Reshaping a minibinder for a Fibrobacter phosphatase domain

The target is a tyrosine specific protein phosphatases domain-containing protein from Fibrobacter sp.

Target sequence: MPLINFSWVIPGKLAGTSMPGGYSGGTQSLQDDIGQLAAAGIRRLLSLELPDQSLSLLCKNAGMQWEYFHIPDFGIPENVDAFDGVINSVQQSIEQGDAVCVHCRAGIGRTGMVLTCIVGKLYMLGYDKAVDTVRRTRKALETPEQETFTKQYLSDYEQRI

Starting binder sequence: QTNREYIEYFFERILDLAQEIIEGYLEYGESDDEEDREERRAYLEFLKDLLTRSIRYIQRYEDRIDDEDREEKEMIQSMINVLEKMLEELQ

In silico complex, binder last:
Amino acid sequence: MPLINFSWVIPGKLAGTSMPGGYSGGTQSLQDDIGQLAAAGIRRLLSLELPDQSLSLLCKNAGMQWEYFHIPDFGIPENVDAFDGVINSVQQSIEQGDAVCVHCRAGIGRTGMVLTCIVGKLYMLGYDKAVDTVRRTRKALETPEQETFTKQYLSDYEQRI
Amino acid sequence: QTNREYIEYFFERILDLAQEIIEGYLEYGESDDEEDREERRAYLEFLKDLLTRSIRYIQRYEDRIDDEDREEKEMIQSMINVLEKMLEELQ
């Protein structure tokens, strides 16, 4: 059973997906989806919304680091400094060779926003280039507020030569 | 920013994705294999969840939407109804 809305934004380094276990049937769908992420080479999962079941033990058993950073549905990060800390930590994981996957519910709005911020940080890209990179592999961003936040977060890279 | 700008931005992206998912369903819907049936069900559940969330987003602005926005909401509801029928056929 393939993961729904899974794609590599940067092959072997950065991926997005929909809610693990959210759309597959059966009692072990979350465990199976986490296993597929691990088999794909994902070593760190960043959850922007929690599933109904605990991820912590399933990720640990699959050899994956797990982190939760809440972003409201159709929303943006509530604490920008904490968000920046998470983005920098993801950048460090990728630079160390640990592939990272981000998810929310659909893997479009919140996930697309975060993936775009990560791409911008990794390659020192402003919004247009960063979001174009993400959109080559997946639908990204659901709301104008998410677009505005992402543009502001990456604004320093628009002005670099 | 008006509610109309928010709703138009949202619909453009969601309808495009809905078309992609329906095309994926049609590709897998030609197989009787159990794994393909499970994948078809998962695609339909994903699209139904996405469209249901879309209705909730529009409802946040219900008092500020125009007739065109209501027509688009009704179209999404019709798509949800079709998806429910497709899911029933897969049981």

Every structure here is a computed model, and every binding outcome is a prediction from those models, not a measurement.

Let us begin with A42W, in the binder's second helix. Carrying this change, the modelled complex appeared far less stable than with the starting binder, our initial working design. The alanine had nestled against the target's M1, I4 and Y23, whereas the tryptophan variant found no reliable binding position. Presumably the large ring had no room, and we kept alanine.

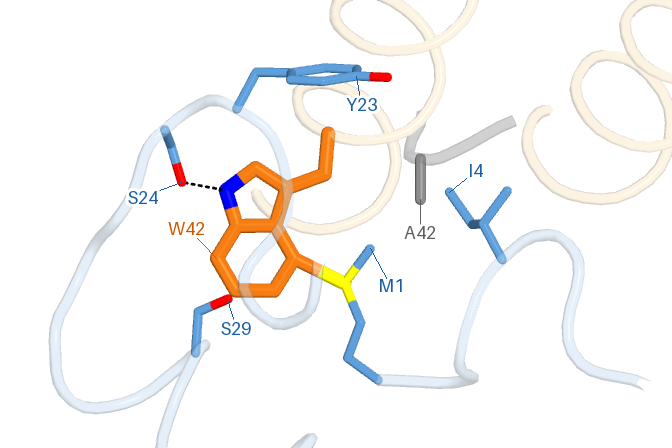
A42W near the target's M1, I4 and Y23, with the old side chain gray, the new one orange and target residues blue. Here and below, any dashes link polar atoms that lie close in one sampled model; the discussion ignores those that don't recur across predictions.

The next variant paired R53N with Y57F and was predicted to be a weaker binder than the working design. The arginine had formed a salt bridge with the target's D73 and leaned on F74 and R105; asparagine only grazed F74. Phenylalanine kept the tyrosine's contacts with the target's F74 and T143. That makes the arginine the likelier loss, though the pair cannot be separated. Neither change was kept.

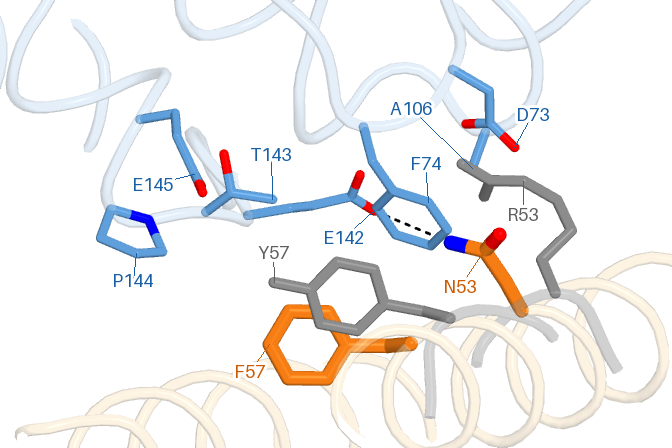
R53N and Y57F beside the target's D73, F74 and T143.

With E38K in place, the model suggested that binding would plausibly stay about the same. The glutamate had only brushed the target's M1, and lysine made no lasting contact. Charge probably mattered little this far out on the rim, and the working design stood.

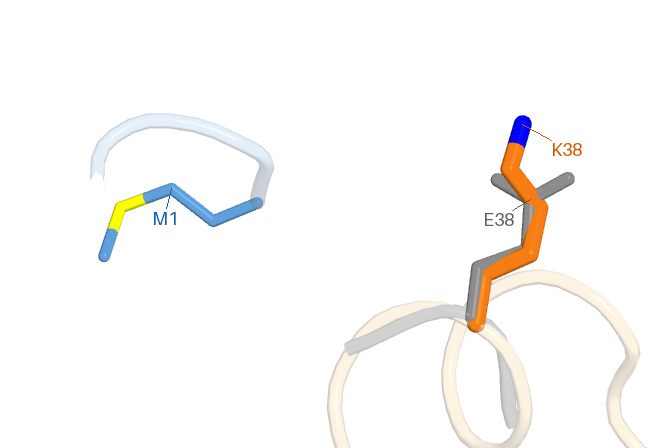
E38K near the target's M1.

As for E38N, predicted affinity was essentially retained. Neutral asparagine also failed to engage the target, and a new hydrogen bond elsewhere, from the binder's Y61 to the target's E145, brought no evident gain. E38 stayed.

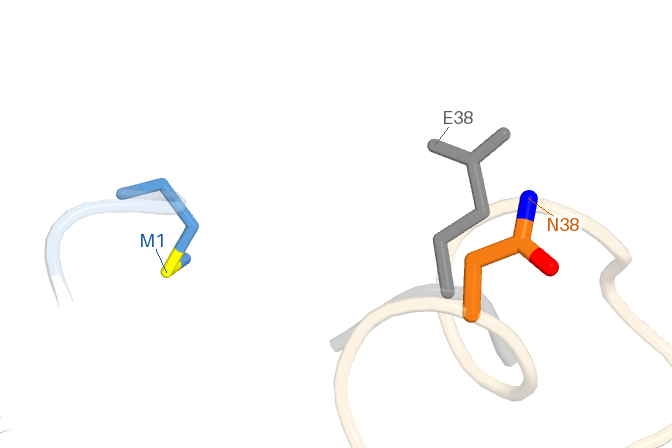
E38N near the target's M1.

With Y9I, in the first helix, the binder was expected to bind about as tightly as before. Tyrosine had lain across the target's E142, T143, P144 and E147, hydrogen bonding to the last; isoleucine reached only P144. Neighbours may have compensated, since the binder's R13 gained a salt bridge to the target's E147 and its F10 met T143. We stayed with tyrosine.

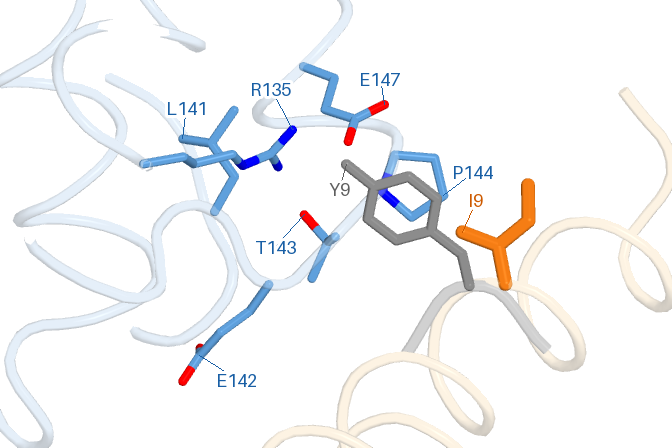
Y9I against the target's E142, T143, P144 and E147.

Carrying F46K, the modelled complex appeared about as stable as with the working design. Phenylalanine had sat among the target's I4, N5, S18, Y23 and A106. Lysine lay along M1, I4 and Y23 and hydrogen bonded to the target backbone at M19 and G21, while the binder shifted position. Its long carbon stem and charged tip perhaps made up for the ring, but the change was not adopted.

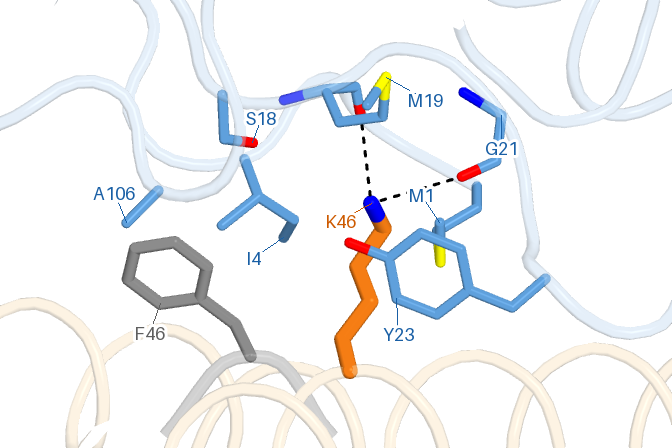
F46K among the target's M1, I4, M19, G21 and Y23.

The A42G variant was a roughly equivalent binder in the prediction. Without the methyl group, contact with the target's M1, I4 and Y23 became faint. Taken with the tryptophan result, this suggests that being small mattered more here than the packing itself. Alanine remained.

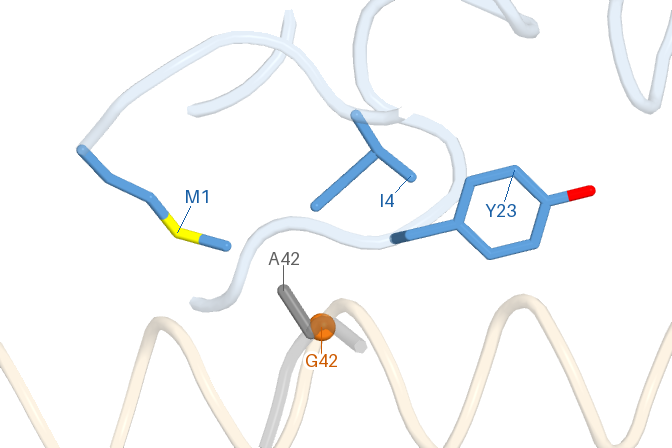
A42G facing the target's M1, I4 and Y23.

With F10L in place, modelled binding was plausibly much the same. The first-helix phenylalanine had rested on the target's F74, whereas leucine merely skimmed E142, and the binder's Y9 let go of the target's E147. The contacts do not explain why these losses cost so little. The working design was unchanged.

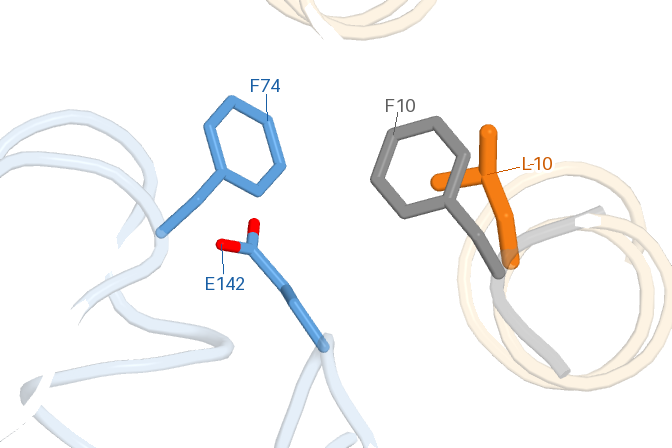
F10L near the target's F74 and E142.

For D49I with R53W, both in the second helix, predicted affinity diminished. The aspartate had hydrogen bonded to the target's Y23 and formed a salt bridge with R105; isoleucine touched A106 instead. Tryptophan gave up the arginine's bridge to the target's D73 and settled against F74, A106, I108 and L141, and the binder moved. Greasy contact apparently could not replace the charge pairing, though neither change can be blamed alone. Both were dropped.

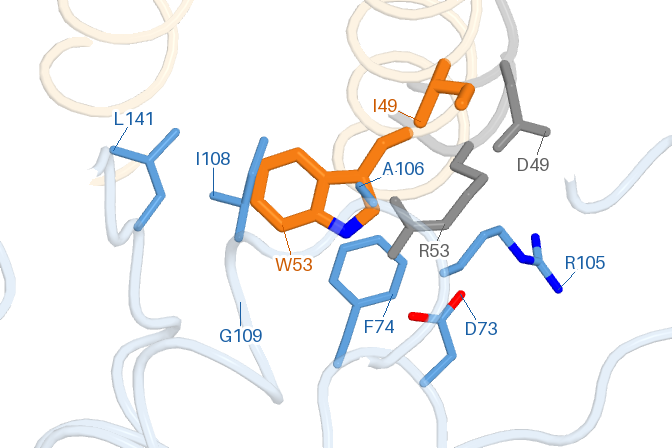
D49I and R53W near the target's D73, F74, R105, A106 and I108.

With E39K and R60T, also in the second helix, the binder was expected to bind more tightly. Lysine lay against the target's P2, just as glutamate had, while threonine lost the arginine's faint contact with D73 and F74. Farther away, the binder's R13 settled against the target's R135 and K139 and hydrogen bonded to the backbone of A140. The local contacts offer no clear explanation, and the credit belongs to the pair. This variant became the working design.

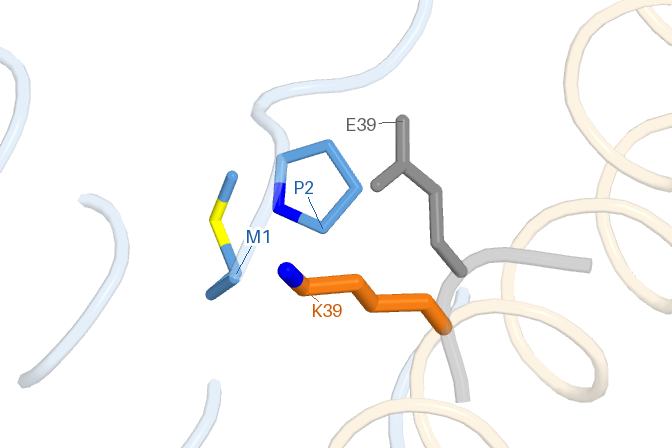
E39K beside the target's M1 and P2.

Carrying R41N and R56A, the modelled complex appeared far less stable than with this new working design. In the binder's second helix, R41 had just brushed the target's Y23, and R56 had formed a salt bridge with D73. Neither replacement held any contact. The lost bridge is the natural suspect, although it was not tested alone, and both arginines stayed.

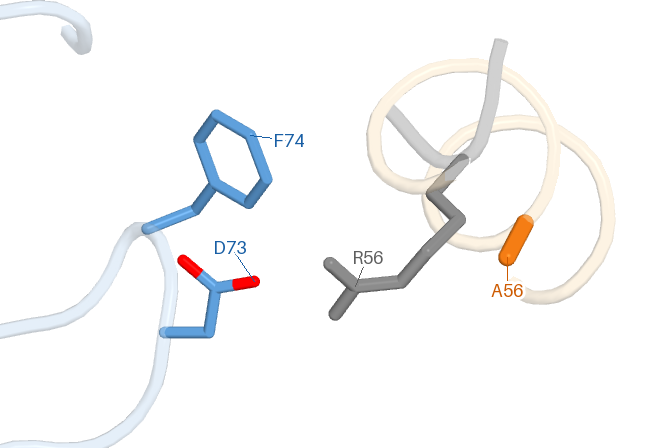
R56A near the target's D73 and F74.

Back in the first helix, the R13Y variant was predicted to be a weaker binder. Despite sitting near the like charge of the target's R135, arginine had lain against R135, K139 and A140 and hydrogen bonded to the backbone of A140 and L141. Tyrosine touched the target's I108 and K139 but made neither bond, and the binder's Y9 lost several contacts. The ring seemed a poor substitute for a long, flexible donor, so we kept arginine.

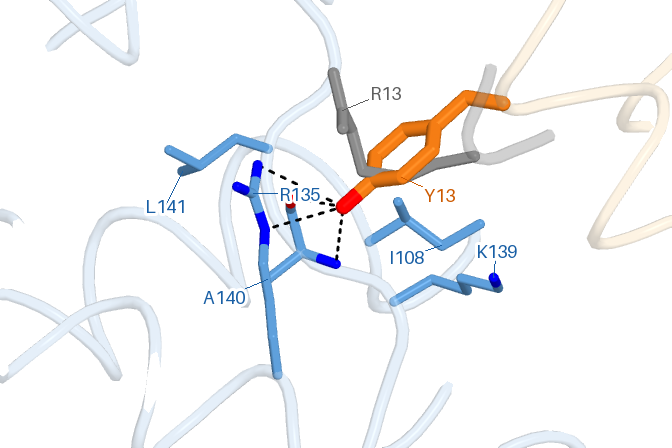
R13Y among the target's I108, R135, K139, A140 and L141.

With R13D in place, the model again pointed to plausibly worse binding. An acid might seem well suited to the target's nearby R135 and K139, but the short aspartate only rested against K139, with no salt bridge. The binder shifted, and its Y6 came away from the target's P144 and E145. Reach may have mattered more than matching charge, and the change was set aside.

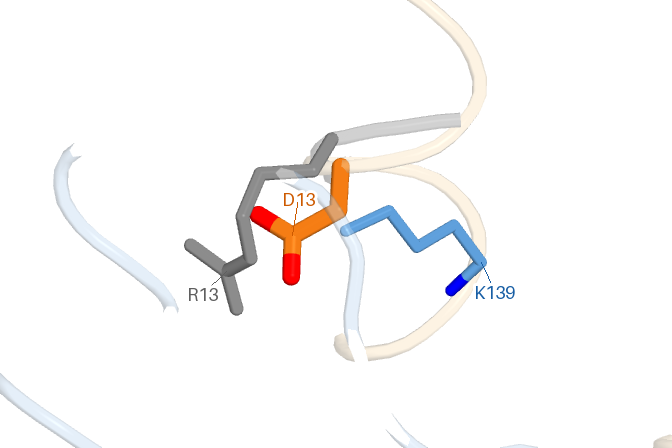
R13D near the target's K139, with the old binder laid onto the new pose.

As for L50H, in the second helix, predicted affinity improved over the working design. Leucine had been only lightly touching the target's A106 and I108. Histidine sat against F74 and A106 and hydrogen bonded to E142, so a ring with a polar edge probably suited this partly greasy, partly acidic spot. The binder's R13 also moved onto the target's E142, leaving its contacts with R135, K139 and A140. We carried H50 forward with K39 and T60.

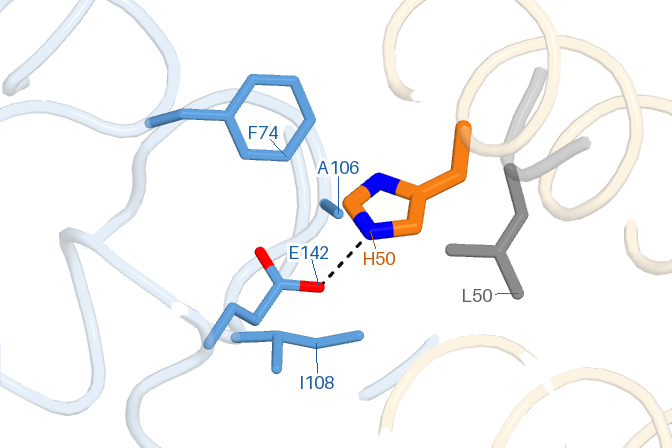
L50H among the target's F74, A106, I108 and E142.

With R13H on that background, the binder was expected to bind far less tightly. Arginine had rested on the target's E142, while histidine scarcely reached L141. The binder's Y9 also lost the target's E147, and its F10 lost E142. As with the earlier replacements, removing this long, positive side chain seemed to unsettle its neighbours in the helix. R13 stayed.

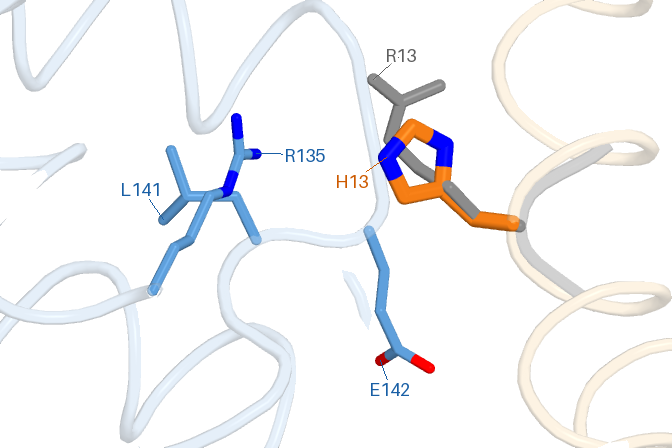
R13H near the target's R135, L141 and E142.

Carrying D49S, the modelled complex appeared far less stable. Serine only grazed the target's Y23 and R105, making neither the aspartate's hydrogen bond nor its salt bridge, and the binder's Y57 and Y61 lost their packing against the target's E145. This single change suggests that the carboxylate was an anchor, in keeping with the earlier pair containing D49I. We kept it.

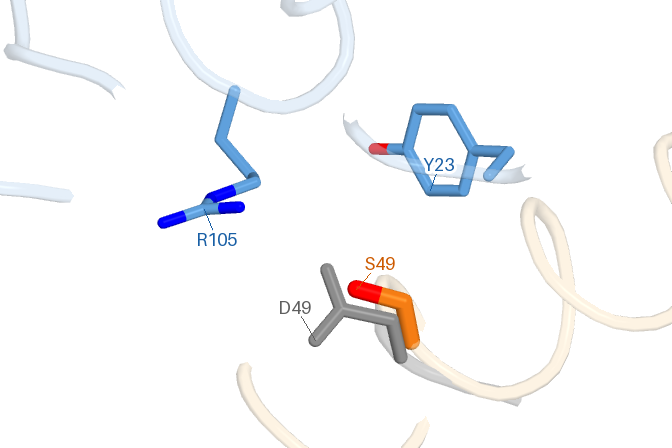
D49S beside the target's Y23 and R105.

The variant combining N3D and Y9R in the first helix was predicted to be a weaker binder than the working design. Position 3 had no stable contact before or after. Arginine formed a salt bridge with the target's E147 but gave up the tyrosine's packing on E142, T143 and P144. Since isoleucine had been tolerated earlier while still touching P144, some nonpolar contact may be useful here, though N3D could also have contributed. Neither change was kept.

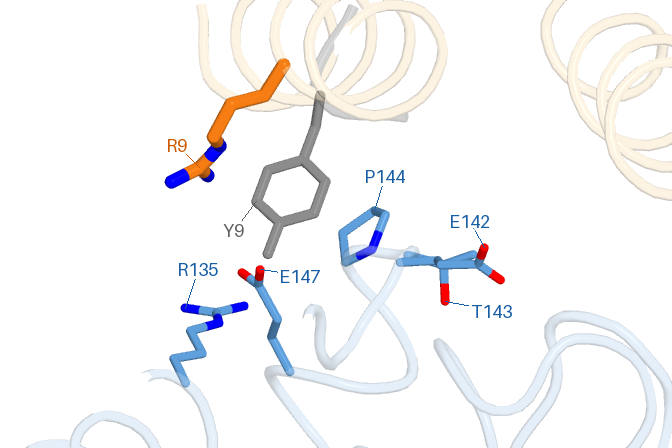
Y9R near the target's E142, T143, P144 and E147.

The best design overall therefore carried E39K, L50H and R60T. It was predicted to bind far better than the starting binder, with a confidently modelled interface.

Final binder sequence: QTNREYIEYFFERILDLAQEIIEGYLEYGESDDEEDREKRRAYLEFLKDHLTRSIRYIQTYEDRIDDEDREEKEMIQSMINVLEKMLEELQ

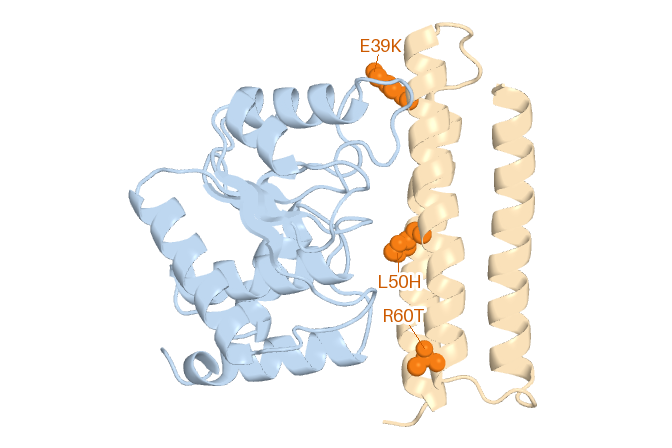
The whole final complex, with the target pale blue, the binder pale orange and the side chains that differ from the start as orange spheres.

So what does this target want? The predictions favor a binder whose second helix combines close packing with specific polar contacts. The clearest cases are an aspartate at binder position 49, facing the target's Y23 and R105, and a histidine at 50, touching F74 and A106 while hydrogen bonding to E142. They also favor arginines at 53 and 56 near the target's D73, and K39 together with T60, although all that evidence came from paired changes.

On the binder's first helix, the predictions favor arginine at 13, even beside the target's R135. Around it, the binder's Y6, Y9 and F10, joined by Y57 and Y61 from the second helix, covered the target's F74 and the stretch from E142 to E147, while its D16 and E20 paired with the target's K139. Some positions appeared forgiving: the binder accepted isoleucine at 9, leucine at 10, lysine at 46, and lysine or asparagine at 38, each without predicted gain.

Finally, the predictions favor a small residue at binder position 42, against the target's I4 and Y23. They argue against bulk there, against tyrosine, aspartate or histidine at 13, and against giving up the salt bridges to the target's D73 and R105 for short or greasy side chains.